Scientist: The target is a Type II secretion system protein from Bacteria, and the sequence may be one domain of it.
Target sequence: MTLGLLVAVPVLETQLKRENEEELIFRGQQYVEAIRLYQLKRPGSFPQSLEELTKEKCLRRLYPDPASKSGQWNLLLIPPVTASPGTGAQAGGTDKLLVATPAGLKKISRPQIVGVVSSSPEKSVRIYDGEEYYQKWLFYYGQTPGKKPQLIYQTAEK
Starting design, a 66-residue minibinder: MLKIFIEKDDDGWWWLGARRPGTDEEGLPPNRSESIKTPLSDEEIVEYFLDLLRKNGFTEEYEIIN

In silico complex, binder last:
């Protein structure tokens, strides 16, 4: 049925995308749970790499990003405190998150990873925490639904 | 239904997980994970994790997946 094939293919593709989105959310939340366990085992510290999560028995294996072609997650970091007289009293914590690629992470001294986010720029089918783009679906330790941190993208030019 | 995963690795660590499958609802914590190295028996680790889940608000019916 040529007509049935034309209709069934788009429906199948949407269903497969929804299933992939459920997996994306599951995997993202595995990293949040792993970082929570890391905090219990090493209070006051955050992992400097995702591999540290497996080494510390916080995560069984590193799950790839199922929405990106490379499978690589971008990393959510606590922004480094910039020493600046008169302005160093701003609130830290989860108000601002630095977004880094894996390559950009290697250029950061003593990074503090609090979560992951998909590197995919694609639009989602479902809405997660009010967002319709995978690169805005944040998975991080201390996240409160509906509260949106300011995202600071790493200047990884050149 | 809550899906519970319990596995012991070659290093003697228990890996414990709970997942709410098919969750599309915003704001629900769909997963809980624990890792622990302990001499508990298979039956004792199950009771340990179920108690932990109940204390953390995971009180629905469950199925253990091997």
């Amino acid at each position: 049925m040529t007509l049935g094939l034309l209709v069934a293919v788009p429906v199948l593709e949407t269903q497969l995308k929804r299933e992939n989105e459920e997996e994306l959310i599951f995997r993202g939340q595995q990293y949040v749970e792993a970082i929570r366990l890391y905090q219990l085992k090493r209070p006051g510290s955050f992992p400097q790499s995702l591999e540290e999560l497996t080494k510390e028995k916080c995560l069984r294996r590193l799950y790839p990003d199922p929405a990106s072609k490379s499978g690589q997650w971008n990393l959510l970091l606590i922004p480094p405190v910039t020493a600046s007289p008169g302005t160093g009293a701003q609130a830290g914590g989860t108000d601002k998150l630095l977004v880094a690629t894996p390559a950009g992470l290697k250029k950061i001294s003593r990074p503090q990873i609090v979560g992951v986010v998909s590197s995919s720029p694609e639009k989602s089918v479902r809405i997660y925490d009010g967002e319709e783009y995978y690169q805005k679906w944040l998975f991080y330790y201390g996240q409160t639904p509906g509260k949106k941190p300011q995202l600071i993208y790493q200047t990884a030019e050149k | 239904m809550l899906k519970i995963f319990i596995e012991k690795d070659d290093d003697g660590w228990w890996w414990l997980g709970a997942r709410r499958p098919g969750t599309d609802e915003e704001g629900l914590p769909p997963n809980r994970s624990e890792s622990i190295k302990t001499p508990l028996s298979d039956e004792e680790i199950v009771e340990y994790f179920l108690d932990l889940l109940r204390k953390n608000g995971f009180t629905e019916e469950y199925e253990i997946i091997n």
Structures and outcomes alike are computed here: each change in binding is a prediction, and none has been measured. The first candidate puts two substitutions on the starting design, D11N and N31R. How does it do?

Colleague: Predicted binding is far weaker, so the starting design remains the best design so far. There, D11, in a binder loop, forms a salt bridge with target K57, and N31, in another loop, hydrogen-bonds to target Q29. The model can't place the variant reliably, so its new contacts are unknown. Losing the negative charge opposite K57 probably hurts, but this pair can't say how the harm divides.

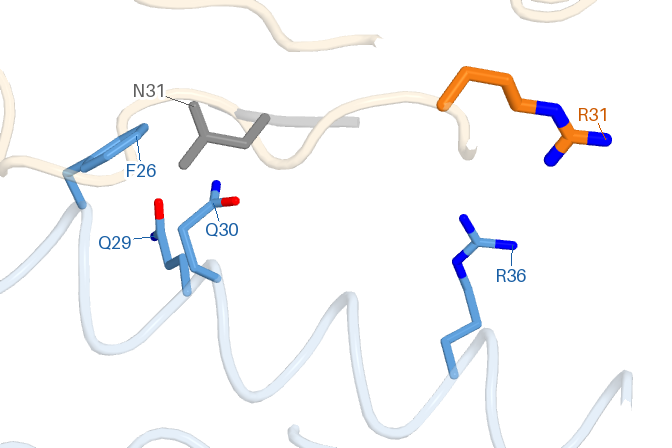
N31R laid onto the earlier design's pose, with the old side chain in gray, the new one in orange and target residues F26, Q29, Q30 and R36 in blue. Each close-up shows one of several predicted models, with close polar atoms joined by dashes; the text goes by what most predictions agree on, which may be fewer bonds.

Scientist: And D11N alone, on the starting design?

Colleague: Weaker predicted binding, though the drop is smaller than for the pair. The best design so far is unchanged. D11 is the loop residue whose salt bridge reaches target K57. Asparagine is close to aspartate in size but carries no charge, so the likely loss is the attraction to the lysine. Since the pair falls further, N31R seems to add harm of its own when D11N is present.

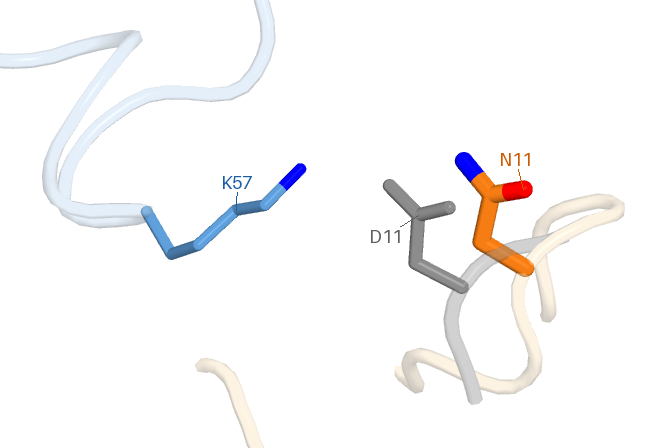
D11N, with target residue K57.

Scientist: Next, D9Q and W15E together, both in the binder's strands. What is predicted?

Colleague: A large loss: predicted binding is far weaker, and the starting design stays in front. D9, in strand 1, makes a salt bridge with target K57. W15, in strand 2, lies against target K57, C58, L59 and R60. The variant gets no trustworthy pose. Glutamine gives up a charge and glutamate gives up an aromatic surface, so either could plausibly be costly, and the two effects can't be separated.

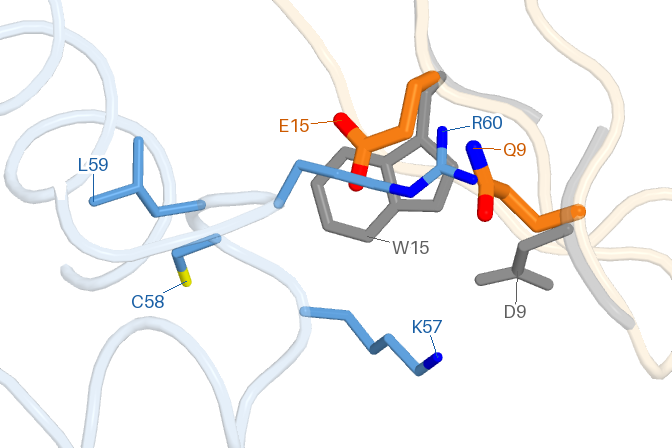
W15E and D9Q laid onto the earlier design's pose, with target residues K57, C58, L59 and R60.

Scientist: What about D9Y with E26K, again on the starting design?

Colleague: Predicted binding is far weaker here too, and the candidate is dropped. The salt bridge from D9 to target K57 is the notable contact at stake, because E26, in a loop, only just reaches target D129 and G130. Tyrosine has no negative charge to offer K57, which may explain much of the fall. Still, E26K came along with it, and no dependable pose shows what either new side chain does.

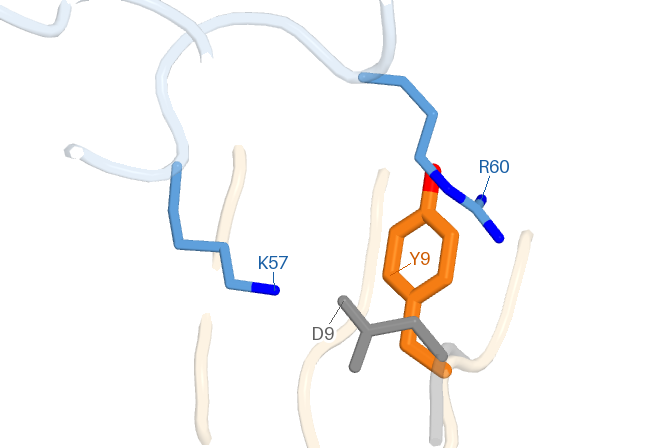
D9Y laid onto the earlier design's pose, with target residues K57 and R60.

Scientist: Then D9P, by itself?

Colleague: It makes predicted binding far weaker, so the best design so far holds. This is the clean test of position 9, with nothing else altered. Proline removes the charge that pairs with target K57, and it also fits poorly within a strand. Either could be the reason, and without a reliable pose the contacts don't choose between them.

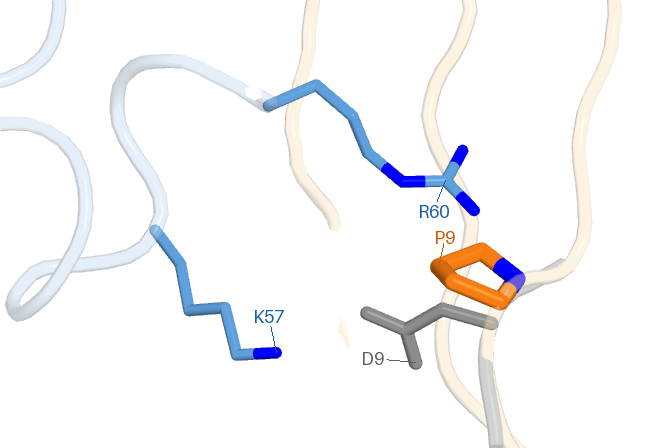
D9P laid onto the earlier design's pose, with target residues K57 and R60.

Scientist: Moving to strand 3: S33V on the starting design?

Colleague: Far weaker predicted binding, and the starting design is kept. S33 contacts target E33 and R36 through hydrogen bonds from its backbone, not its side chain. Valine still has a backbone, so the listed contacts don't readily explain so large a drop. One possibility is that a greasy side chain suits these charged surroundings badly, but the pose of the variant is too uncertain to check.

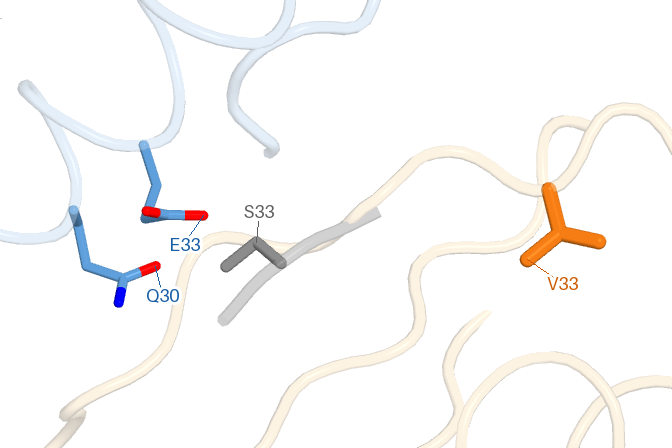
S33V laid onto the earlier design's pose, with target residues Q30 and E33.

Scientist: Two loop substitutions now, G27I and P30E. Where do they take it?

Colleague: Down by a wide margin: predicted binding is far weaker, and nothing is carried forward. P30 rests against target Q29 in the starting design, while G27 has no lasting contact with the target. Glutamate would swap a nonpolar surface for a charge, a plausible cost, but G27I might equally be to blame. The contacts don't settle it.

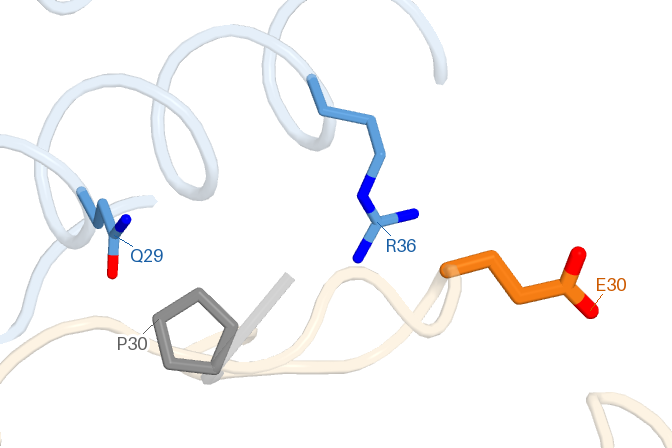
P30E laid onto the earlier design's pose, with target residues Q29 and R36.

Scientist: E34R, a single substitution in strand 3?

Colleague: Predicted binding is weaker, so the starting design remains the reference. E34 forms a salt bridge with target R36. Arginine reverses the charge, and the likely result is repulsion where there was attraction. The variant's own contacts can't be read with any confidence.

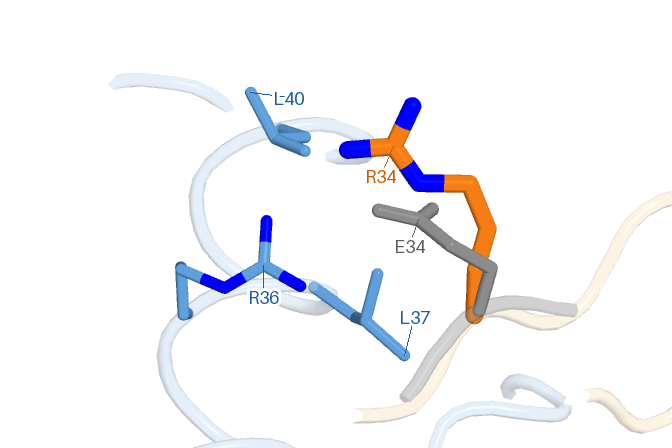
E34R laid onto the earlier design's pose, with target residues R36, L37 and L40.

Scientist: Back to position 11, with D11T instead of D11N?

Colleague: Again weaker predicted binding, and again no change to the best design so far. Threonine is polar but uncharged, so it can't keep the salt bridge that D11 makes with target K57. Two different neutral side chains, each tried alone, now point the same way, which suggests that the charge itself matters at this position.

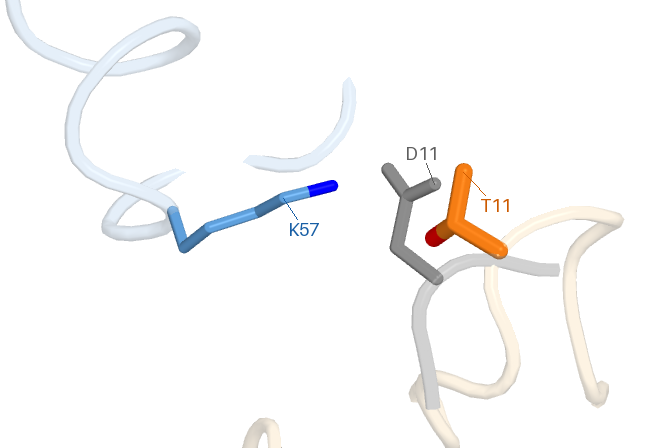
D11T, with target residue K57.

Scientist: And N31I alone, on the starting design?

Colleague: That one is weaker as well, by prediction, and it is set aside. N31 hydrogen-bonds to target Q29 from its loop. Isoleucine's side chain is purely hydrocarbon and can't make that bond, which is the probable reason for the loss. How the isoleucine would sit is not something the model shows clearly.

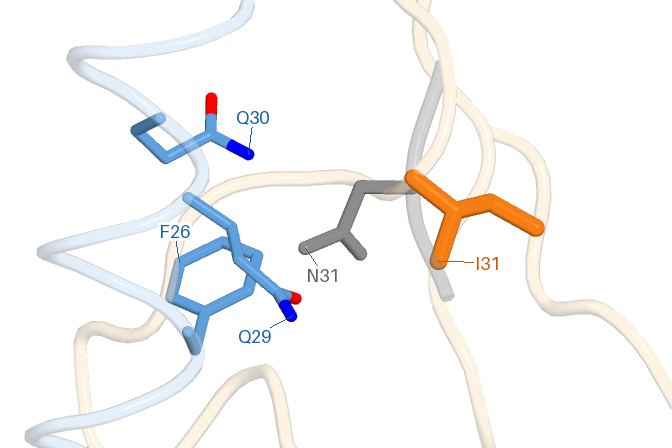
N31I laid onto the earlier design's pose, with target residues F26, Q29 and Q30.

Scientist: Two tryptophans next, E7W in strand 1 and S35W in strand 3. What happens?

Colleague: Predicted binding comes out far weaker, and the starting design stands. E7 has a salt bridge with target R60. S35 hydrogen-bonds to target K41 and, through its side chain, to the backbone of target K57. Tryptophan at 7 loses the negative charge, and at 35 it replaces a small polar group with a bulky one. Both changes look unfavorable, but the share of each is unknown.

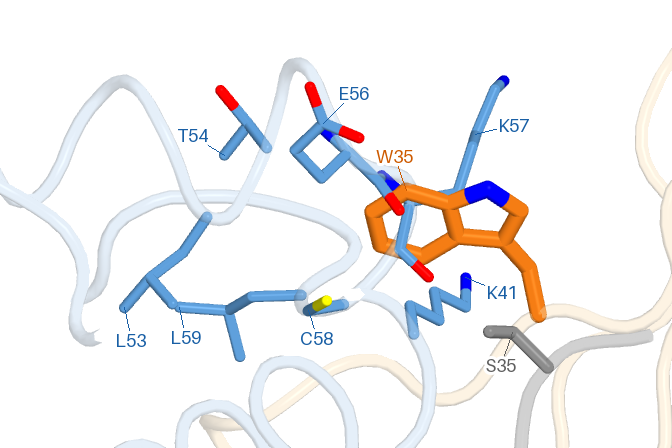
S35W laid onto the earlier design's pose, with target residues K41, L53, T54, E56, K57, C58 and L59.

Scientist: L28I with E34K?

Colleague: Far weaker predicted binding, so neither substitution is kept. L28, in a loop, makes only slight contact with target Q29, whereas E34 holds the salt bridge with target R36. Lysine, like the arginine tried earlier, sets a positive charge against R36, and repulsion is again the likely problem. L28I may contribute too, and this candidate can't exclude it.

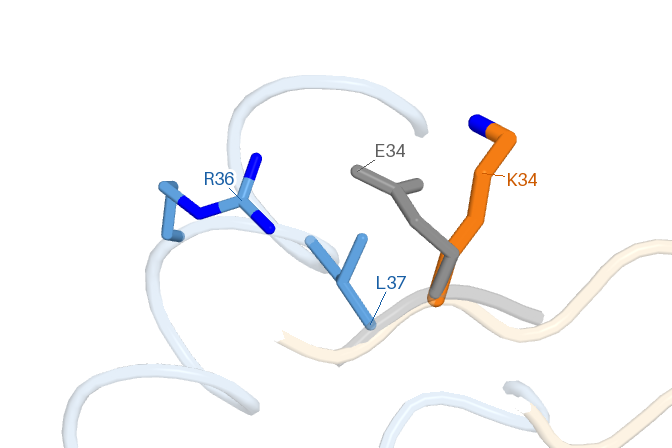
E34K laid onto the earlier design's pose, with target residues R36 and L37.

Scientist: Now E7D, which keeps the charge, together with S33E?

Colleague: Predicted binding is weaker, and the starting design is still the best design so far. Aspartate keeps the negative charge of E7 but is shorter, so it may reach target R60 less well. S33E puts a negative charge at a position whose backbone bonds to target E33 and R36, and E33 could repel it. These are possibilities only, since the pair is not split and the pose is unclear.

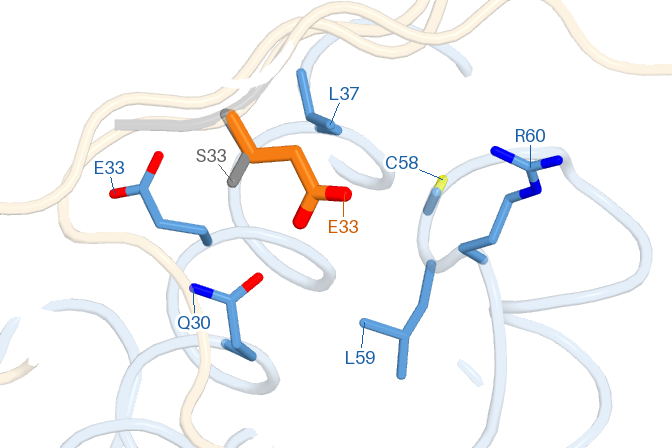
S33E laid onto the earlier design's pose, with target residues Q30, E33, L37, C58, L59 and R60.

Scientist: W15F alone, on the starting design?

Colleague: Predicted binding is far stronger, and this candidate becomes the best design so far. F15 still lies against target K57, L59 and R60, though the contact W15 had with C58 is gone. Elsewhere, F5 now packs against target F26, E7 adds a salt bridge with target R61, and D11 gains packing on target K57. R32 loses its packing on target R36. A smaller aromatic ring perhaps lets the neighboring residues settle closer, and here the gain does belong to one substitution.

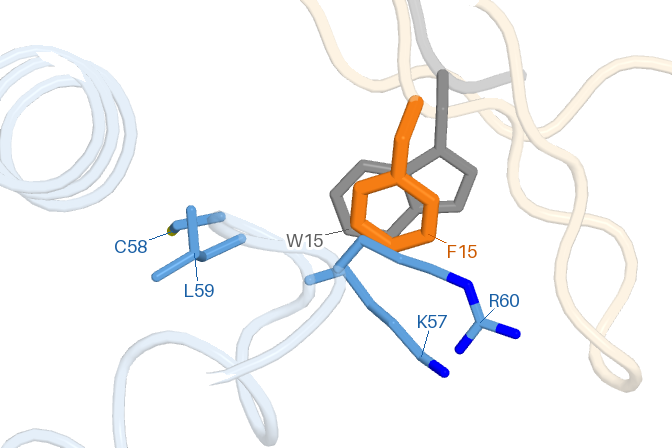
W15F, with target residues K57, C58, L59 and R60.

Scientist: On that new design, F5E and F15W together?

Colleague: Far weaker predicted binding, so the F15 design is retained. F15W restores the original tryptophan in place of the ring that lies on target K57, L59 and R60. F5E exchanges a nonpolar ring packed on target F26 for a charged side chain, which is likely to suit F26 poorly. The return to tryptophan fits the previous result, but the two changes are not separated, and the pose is not dependable.

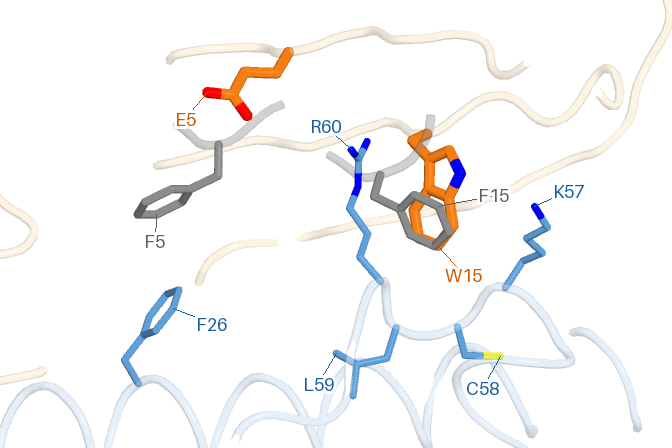
F15W and F5E, with target residues F26, K57, C58, L59 and R60.

Scientist: Two histidines, F15H and R19H, on the same design?

Colleague: Predicted binding falls a long way, to far weaker, and the F15 design keeps its place. F15 packs against target K57, L59 and R60, and R19, also in strand 2, packs on target F26. Histidine is aromatic but more polar than phenylalanine, and it is shorter than arginine, so losses at both sites are plausible. Neither can be singled out.

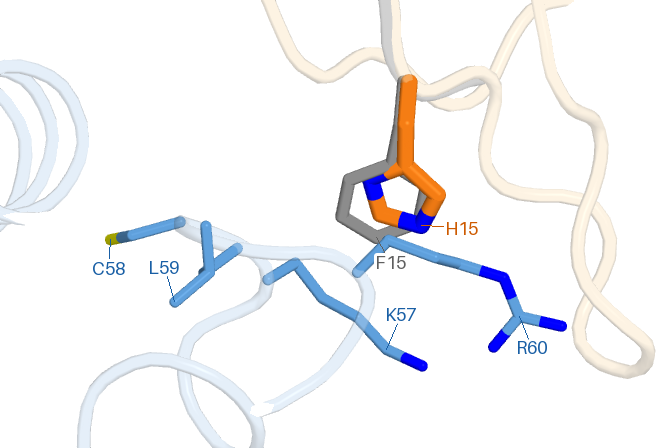
F15H laid onto the earlier design's pose, with target residues K57, C58, L59 and R60.

Scientist: Then G22F and P29K, both in loops, still on the F15 design?

Colleague: Predicted binding is stronger, and the pair is carried forward as the best design so far. G22 had offered only a backbone hydrogen bond to target E22; F22 packs against target I25 and Y128. P29 had no lasting contact, and K29 just grazes target Q29. L28 now packs on target Q143 and P145, and R32 regains its packing on R36. The added aromatic surface is a likely source of the gain, but P29K came with it, so the credit stays shared.

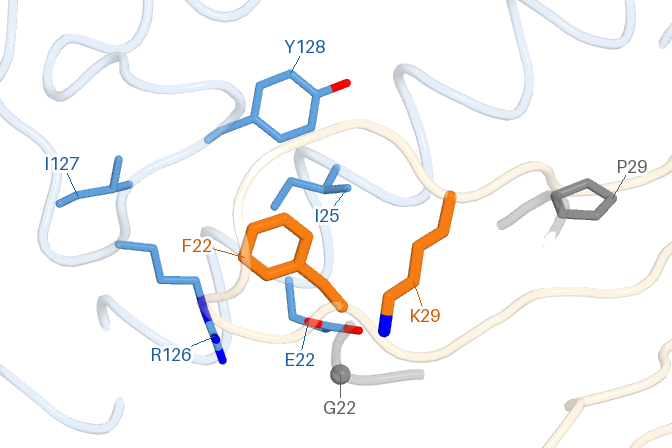
G22F and P29K, with target residues E22, I25, R126, I127 and Y128.

Scientist: G17I, a single substitution in strand 2 of that design?

Colleague: It is predicted to bind more strongly, and it takes over as the best design so far. G17 had no steady contact with the target, while I17 packs against target F26 and Q30. Filling an empty spot with nonpolar surface is the probable benefit. R19 also gains a salt bridge with target E23, K29 a backbone hydrogen bond to target Q29, and S33 a hydrogen bond to target Q30. S35 loses its hydrogen bond to target K41.

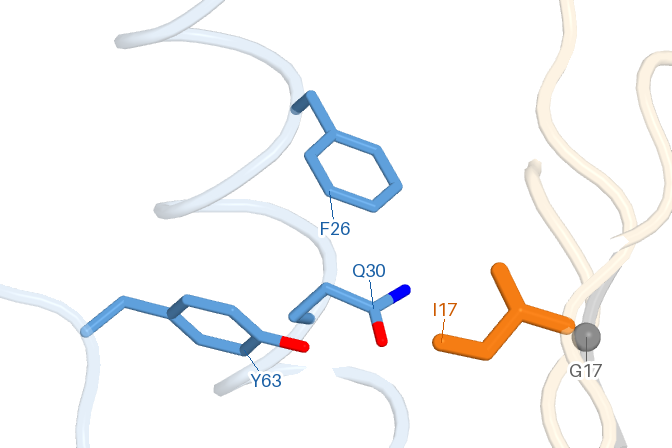
G17I, with target residues F26, Q30 and Y63.

Scientist: So which design finishes on top, and how does it compare with the start?

Colleague: The last one, carrying W15F, G22F, P29K and G17I. Its predicted binding is far stronger than the starting design's, and its modelled interface is a confident one.
Final design: MLKIFIEKDDDGWWFLIARRPFTDEEGLKPNRSESIKTPLSDEEIVEYFLDLLRKNGFTEEYEIIN

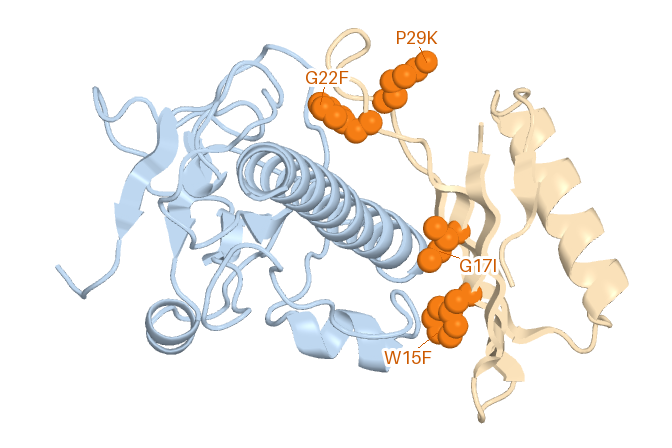
The whole final complex, with the target in pale blue, the binder in pale orange, and the side chains that differ from the start as orange spheres.

Scientist: What does this target want from a binder, then?

Colleague: Near target K57, R60 and R61, the predictions favor negative charge. E7, D9 and D11 supply it. Position 11 is the best tested, since both neutral replacements lower predicted binding on their own. D9P alone does so too, although proline may also disturb the strand. E7 was changed only alongside other residues, so its case is weaker.

Beside those acids, position 15 favors phenylalanine. The step from tryptophan is clean; the failures of glutamate, histidine and a return to tryptophan agree with it, but each came with a second substitution.

Around target F26 and Q30, nonpolar surface helps at position 17, where isoleucine improves on glycine by itself. Nearby, R19 pairs with target E23 and packs on F26. At position 22, phenylalanine meets target I25, R126 and Y128, with the caution that P29K arrived in the same candidate.

Strand 3 and the loop before it call for polar residues. N31 suits target Q29, and isoleucine there is predicted to be worse. Serine is favored at 33 over valine, for reasons the contacts leave open. E34 should stay acidic to face target R36: arginine alone weakens predicted binding, and lysine does in a pair.

What to avoid, then, is neutralizing the acids near K57, placing positive charge at 34, or putting greasy side chains at 31 and 33. The predictions favor keeping those polar contacts and adding nonpolar surface where the binder had left a gap, as at 17 and probably 22.